User: The target is a protein-glutamate methylesterase from Bacteroidota: MSAFTVIAIGSSAGGLEPLQNILSQLAHPFNAAIVLIHHIPKGNNSNLALILQRVTDIPVIKVVEDMKVEKGKIYALGIGKIMTVINGTLTLRDRSEEENINRGIDELFISLAKDIGHYAIGVILSGAGLDGLQGAMAIEDKQGLIIVQDPDTAQFGLMPGSLVANDHPDYVLSPKDIATKLLEKTALVNE

The starting design is a 64-residue minibinder: NSEKEDDEKYIRESIAIFDKRLDKLRREKRRLKSSGASPSAIQEVEKHMDYVKNVRKQYLKFLQ

Predicted starting complex, target first:
């Protein structure tokens, strides 16, 4: 299997605006895959993939079934699912109604770290919940890269702040500077 | 056995991570003091300790 960078992005409350900011600055064709989870309230019928497609020329795919991760695409998780990466394939399961804490970002990050090691980049944006901390540690343990939205720029700082509190992530950046960093880390060098 | 027990385990594991981080920061503060480090270097560790304590406190609120 040809190895390429996969960028996993986790966000929740207040995370849509920084997510759109980042994606609008990335150019198609993009030299990596992006897999994203944006936690939204149950009962909200917003189509995240459609919303994000308006700000980028990179194809945005709504993940509604198991599918292979391909370079140059953005994969957006649908509501009520937990998504993991196993052998380069996005694999879905339903989230239980009794799961009070959504750990979907942790599960995605842990599985990605296991699957591709140092090719993993994890990005944590604005969010009010507890998701992302252990997943980020898993990516770091596999020599992957962790980028956190500067909590001072986040509408809800707890989620990115927990990573800052535990360990200095590789980068703590504004949304604009996250986009710049992602372009740097995914630049083609085989010319 | 239940999703509530799994949630509490997750929160407690996260709190243990912060406790280990606080232990490391406390040792770093002692090391800086004993080596005669500047007041600003010690203050930076203290600020980080306070930051970790605040985040830990917010995690504790989810135990119910």
């Amino acid at each position: 299997m040809s190895a390429f960078t996969v960028i996993a992005i986790g966000s929740s409350a207040g995370g849509l605006e920084p997510l759109q900011n980042i994606l609008s600055q990335l150019a198609h064709p993009f030299n990596a895959a992006i897999v994203l989870i944006h936690h939204i309230p149950k009962g909200n019928n917003s189509n995240l993939a459609l919303i994000l497609q308006r700000v980028t020329d990179i194809p945005v795919i709504k993940v509604v079934e198991d599918m292979k991760v391909e370079k140059g695409k953005i994969y957006a998780l649908g509501i009520g699912k937990i998504m993991t990466v196993i052998n380069g394939t996005l694999t879905l399961r339903d989230r239980s109604e009794e799961e009070n804490i959504n750990r979907g970002i942790d599960e995605l990050f842990i599985s990605l770290a296991k699957d591709i090691g140092h090719y993993a980049i994890g990005v944590i944006l604005s969010g009010a919940g507890l998701d992302g901390l252990q997943g980020a540690m898993a990516i770091e343990d596999k020599q992957g890269l962790i980028i956190v939205q500067d909590p001072d720029t986040a509408q809800f700082g707890l989620m990115p702040g927990s990573l800052v509190a535990n360990d200095h992530p590789d980068y703590v950046l504004s949304p604009k500077d996250i986009a710049t960093k992602l372009l740097e880390k995914t630049a083609l060098v085989n010319e | 056995n239940s999703e509530k027990e799994d949630d509490e385990k997750y929160i407690r594991e996260s709190i243990a991570i912060f406790d280990k981080r606080l232990d490391k920061l406390r040792r770093e503060k002692r090391r800086l003091k004993s080596s005669g480090a500047s007041p600003s270097a010690i203050q930076e560790v203290e600020k980080h300790m306070d930051y970790v304590k605040n985040v830990r406190k917010q995690y504790l609120k989810f135990l119910q």

Where do they meet?

Advisor: Binder helix 1 runs from the target's loop around Ile101, past Leu130 and Gln134, to Asn166. Helix 2 lies against the target helix spanning Leu158 to Ala165. All structures and binding changes here are computed, with no measurement to confirm them. Each trial makes replacements in the parent sequence, meaning the best binder so far.

User: Take Asp7 to Glu in helix 1. The aspartate touches target Ile101 and hydrogen-bonds to the Asn100 backbone. How does the variant's affinity compare with the parent sequence's?

Advisor: It is predicted to match closely. Glu7 rests against both target residues and bonds to both backbones, but its longer reach brings no clear gain, so Asp7 stays.

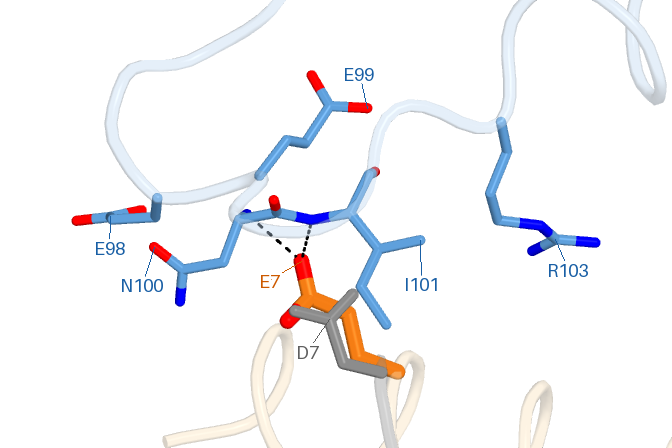
Asp7 to Glu near target Asn100 and Ile101, with the old side chain gray, the new one orange and target residues blue. In every panel, a dashed line is a polar contact in that particular model; the text goes by what most predictions agree on, which may be fewer bonds.

User: Consider Tyr10 to Gln, Phe18 to Trp, Val55 to Asp and Phe62 to Trp together. Tyr10 hydrogen-bonds to target Asp106, while the others touch target Leu133, Ala165 and Leu130, respectively. Is this worth synthesizing for tighter binding?

Advisor: No, predicted binding is far weaker, and no reliable bound arrangement emerges. Losing a ring, enlarging two others and putting a charge in a packed position could each contribute.

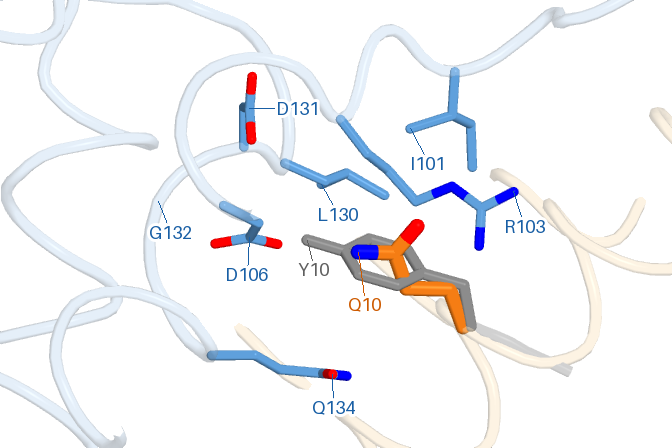
Tyr10 to Gln, overlaid on the parent's pose, near target Arg103, Asp106 and Leu130.

User: Binder Tyr51, in helix 2, lies against target Gly161, Val164 and Ala165. Sort Tyr51 to Ser into stronger binder, weaker binder or no change.

Advisor: A much weaker binder, by prediction, with its placement uncertain. Glycine and alanine leave a shallow surface that a broad ring can cover, and serine is probably too small for that.

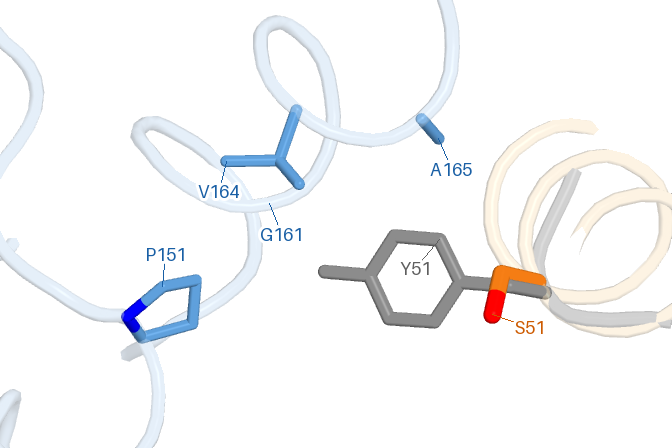
Tyr51 to Ser beside target Gly161, Val164 and Ala165.

User: Arg21, in binder helix 1, touches target Asn166 and hydrogen-bonds to its backbone. How does Arg21 to Tyr compare with the parent sequence?

Advisor: It falls far short in predicted affinity, and its contacts cannot be assigned. A rigid tyrosine probably cannot reach the backbone as the flexible arginine does.

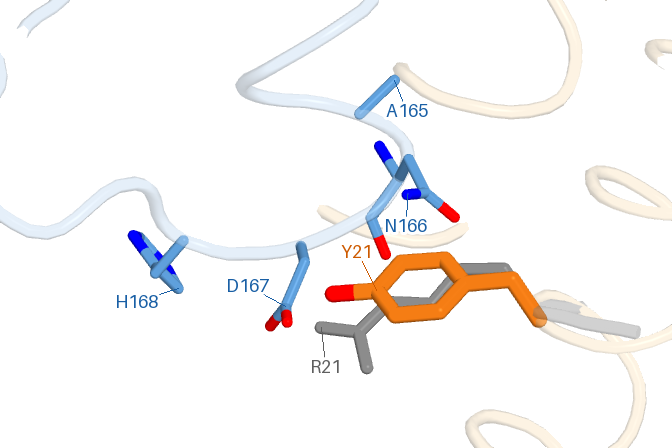
Arg21 to Tyr, overlaid on the parent's pose, near target Asn166.

User: Combine Glu3 to Leu, Glu13 to Gln, Phe18 to Ser and Arg21 to Glu in helix 1. Glu3 touches target Glu98, Glu13 grazes target Gln134, and the other two meet target Asn166. Is this worth making?

Advisor: No, it is expected to bind far worse and has no dependable modelled position. Removing the Phe18 ring and the Arg21 hydrogen-bond donor are plausible causes, though the trial cannot separate them.

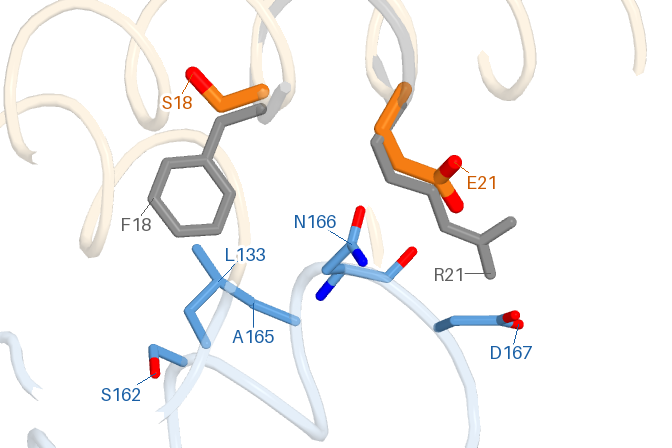
Arg21 to Glu and Phe18 to Ser, overlaid on the parent's pose, near target Leu133, Ser162 and Asn166.

User: Return to the binder's ring over target Gly161. Is Tyr51 to Phe stronger, weaker or unchanged?

Advisor: Weaker, as computed. Phe51 still covers target Gly161, Val164 and Ala165, so the contacts do not explain the loss. Since it fares better than serine, both ring and hydroxyl seem to contribute.

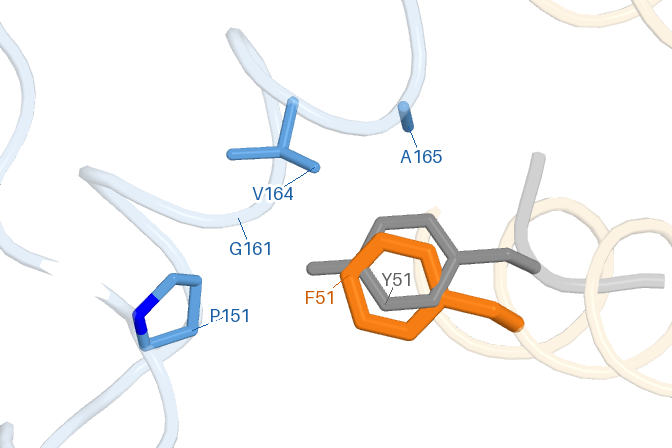
Tyr51 to Phe beside target Gly161, Val164 and Ala165.

User: How does Asp7 to Leu compare, given the binder aspartate's bond to the target's Asn100 backbone?

Advisor: Its predicted binding falls short of the parent sequence's. Leu7 touches target Asn100 and Ile101, but its side chain cannot hydrogen-bond. Binder Tyr10 and Ile11 also lose some packing, although Glu13 gains a bond to target Gln134. With glutamate tolerated, this loop appears to prefer a hydrogen-bond acceptor.

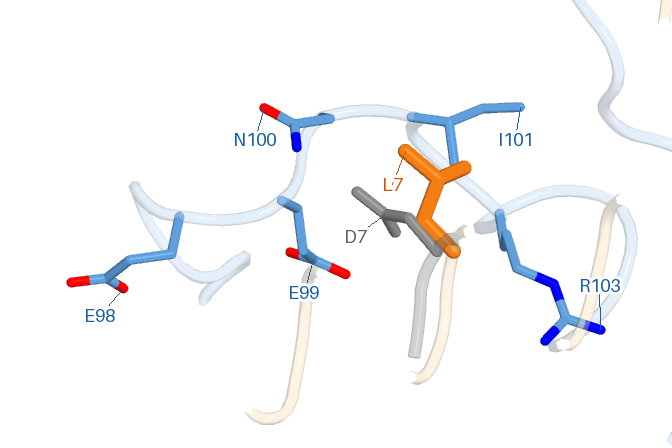
Asp7 to Leu near target Asn100 and Ile101.

User: Try Arg21 to Tyr, His48 to Ala, Tyr59 to His and Phe62 to Leu. The first two original residues bond to the target backbone at Asn166 and Ala165, and the other two touch target Leu130. Is synthesis worthwhile?

Advisor: No, computed binding is far worse, with no trustworthy picture of the complex. Arg21 to Tyr is very damaging alone, so this says little about the other replacements.

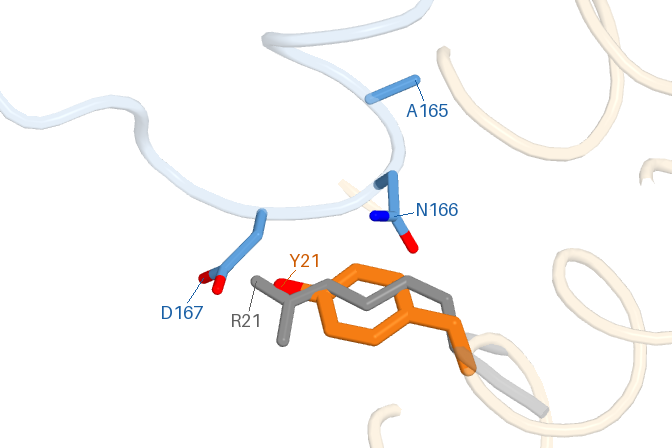
Arg21 to Tyr, overlaid on the parent's pose, near target Ala165, Asn166 and Asp167.

User: Binder Tyr10 sits among target Ile101, Arg103, Asp106 and Gln134, hydrogen-bonding to Asp106 and the Leu130 backbone. Is Tyr10 to Arg stronger, weaker or unchanged?

Advisor: Far weaker in the prediction, which cannot place it reliably. Arginine might pair with target Asp106, but losing the ring and bringing positive charge near target Arg103 probably cost more.

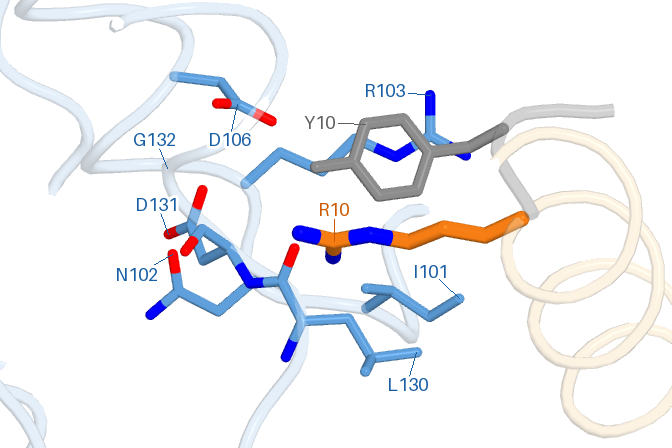
Tyr10 to Arg among target Ile101, Arg103, Asp106 and Leu130.

User: His48, in binder helix 2, hydrogen-bonds to the backbone of target Ala165. How does His48 to Gln compare?

Advisor: Its predicted affinity is about level with the parent sequence's. Gln48 makes no lasting target contact, suggesting that the histidine's bond adds little.

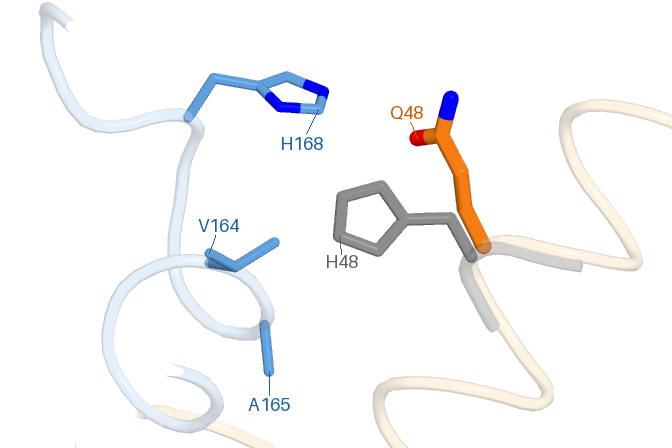
His48 to Gln near target Val164, Ala165 and His168.

User: Is His48 to Val, at that same contact with target Ala165, worth making for tighter binding?

Advisor: Probably not, as modelled binding looks unchanged. Val48 also has no persistent contact, so the position appears to accept polar and nonpolar residues alike. The starting design remains the parent sequence.

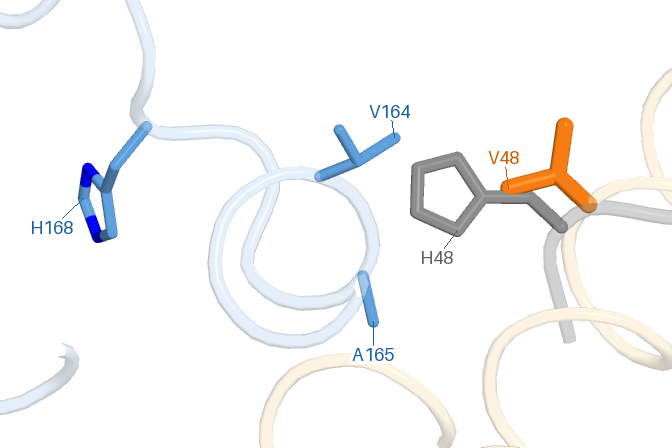
His48 to Val near target Val164, Ala165 and His168.

User: Ser14, in binder helix 1, only brushes target Leu133 and Gln134. Is Ser14 to Asn stronger, weaker or unchanged?

Advisor: Stronger, by prediction, and it becomes the parent sequence. Asn14 rests on target Leu133 and hydrogen-bonds to Gln134, probably spanning a gap that serine leaves. Binder Glu13 gains a bond to target Gln134 and binder Ile17 reaches target Leu133, although Tyr10 loses its bond to the target's Leu130 backbone.

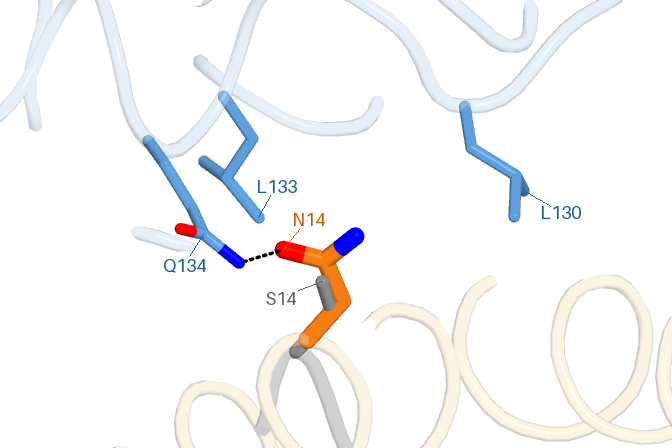
Ser14 to Asn beside target Leu133 and Gln134.

User: Tyr59, in binder helix 2, touches target Leu130, Leu158 and Ser162, and now hydrogen-bonds to that serine. How does Tyr59 to His compare?

Advisor: It is predicted to outperform the parent sequence and is carried forward. His59 keeps the contact with target Leu130 and the bond to Ser162, while leaving Leu158. Binder Tyr10 regains its backbone bond, so the smaller ring may let the helices settle better. Any such benefit is hidden in the earlier combination containing Arg21 to Tyr.

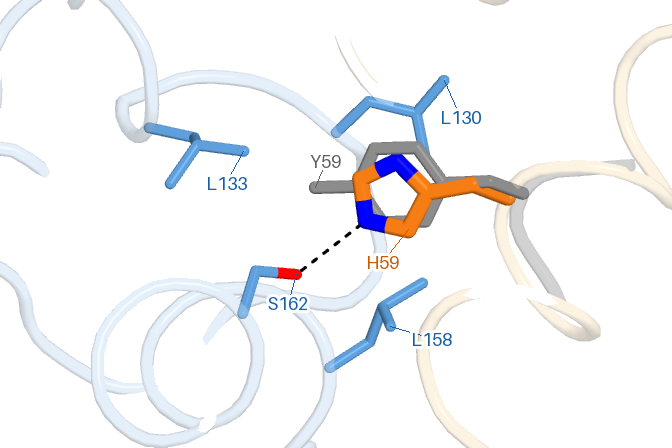
Tyr59 to His among target Leu130, Leu158 and Ser162.

User: Take Asp7 to Glu, Glu8 to Asn, Ile11 to Val and Val55 to Ile. Asp7 and Ile11 touch target Ile101, Glu8 has no stable partner, and Val55 meets target Ser162 and Ala165. Is this worth synthesizing?

Advisor: Yes, likely so. Predicted binding improves, and all four join the parent sequence. Glu7 bonds to the target's Asn100 side chain and the Asn100 and Ile101 backbones. Ile55 extends its packing to target Leu158 and Gly161, while Val11 makes only glancing contact and Asn8 nothing steady. Fuller packing and added hydrogen bonding may help, but no single replacement can be credited, and Asp7 to Glu alone is neutral in the starting design.

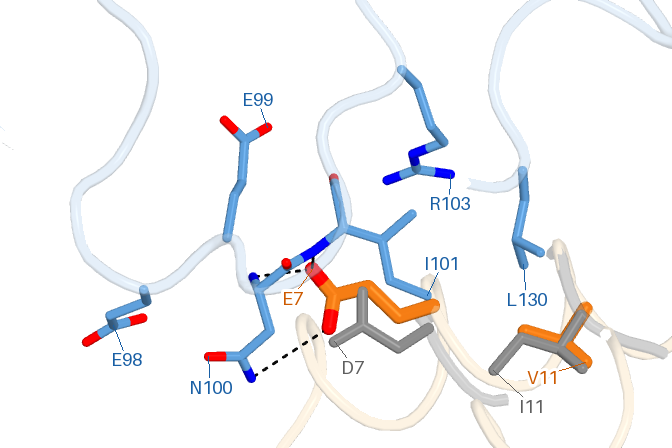
Asp7 to Glu and Ile11 to Val near target Asn100, Ile101 and Leu130.

User: Lys24, in binder helix 1, has no consistent target contact. Is Lys24 to Arg stronger, weaker or unchanged?

Advisor: No change is predicted, so Lys24 stays. Arg24 just grazes target Asn166, probably too lightly to matter.

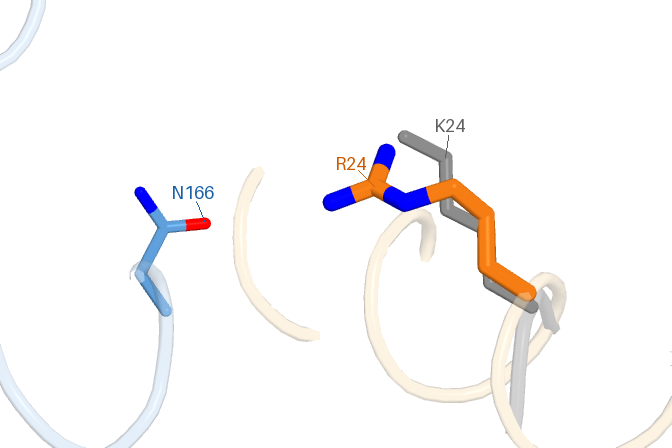
Lys24 to Arg near target Asn166.

User: Binder Tyr10 now also lies against target Leu130, while bonding to its backbone and to target Asp106. How does Tyr10 to Lys compare?

Advisor: Its computed affinity falls short of the parent sequence's. Lys10 forms a salt bridge with target Asp106, but sits near the like-charged Arg103 and loses the target's Ile101 and Gln134 contacts and Leu130 backbone bond. As with arginine, positive charge seems a poor substitute for tyrosine's ring and hydroxyl.

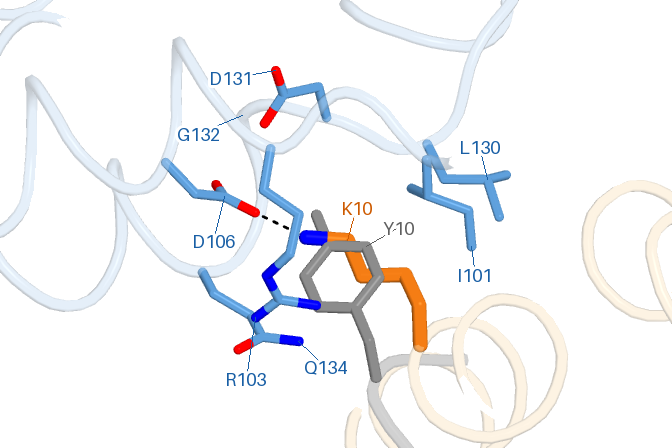
Tyr10 to Lys among target Arg103, Asp106 and Leu130.

User: Binder Glu3 touches the target's acidic Glu98 and Glu99 and forms a salt bridge with its Arg103. Is Glu3 to Gln worth making?

Advisor: Probably not, since predicted binding is about the same. Gln3 touches both glutamates without charge repulsion but gives up the salt bridge, and binder Asp6 pairs with target Arg103 instead. Binder Phe18 also loses contact with target Asn166. These effects may cancel, and Glu3 stays.

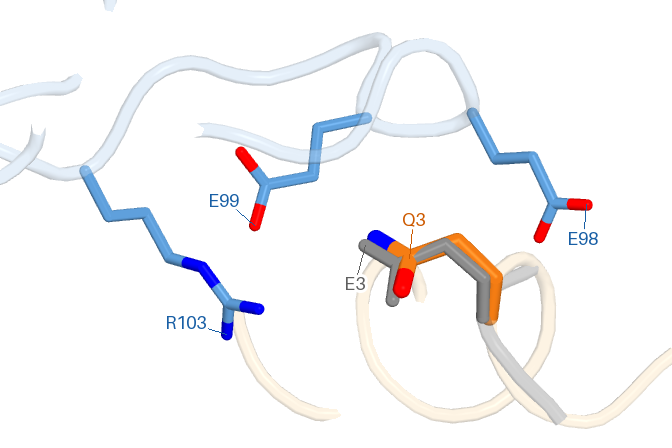
Glu3 to Gln near target Glu98, Glu99 and Arg103.

User: Which design is best overall?

Advisor: The one carrying Glu7, Asn8, Val11, Asn14, Ile55 and His59, which is predicted to bind far better than the start: NSEKEDENKYVRENIAIFDKRLDKLRREKRRLKSSGASPSAIQEVEKHMDYVKNIRKQHLKFLQ

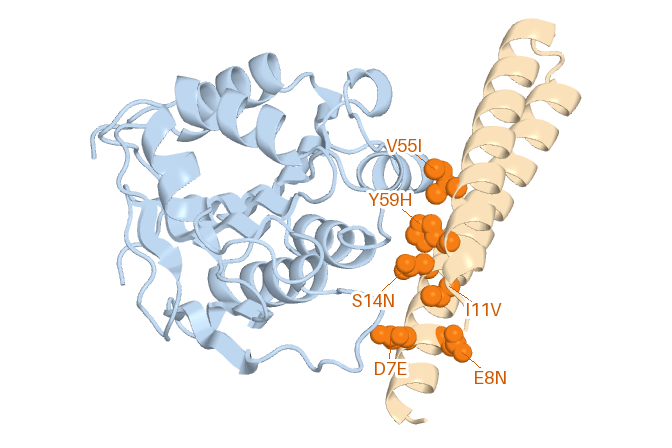
The final complex, with the target pale blue, the binder pale orange and side chains that differ from the start as orange spheres.

User: What does this target want from a binder?

Advisor: In binder helix 1, the predictions favor Tyr10, which combines packing with hydrogen bonds to target Asp106 and Leu130, and Arg21, which reaches the target's Asn166 backbone. They also favor Asn14 against target Leu133 and Gln134, and aspartate or glutamate at position 7 for the target's Asn100 loop. Binder Ile17 and Phe18 supply nonpolar packing, though neither is tested alone.

In helix 2, they favor Tyr51 over the shallow patch at target Gly161, and His59 beside target Ser162. Binder Ile55 fits between them, with support only from a combined trial. Binder positions 3, 24 and 48 tolerate the single replacements tried.

The predictions argue against a positive side chain at binder position 10, leucine at 7, tyrosine at 21, and removing either the ring or the hydroxyl at 51.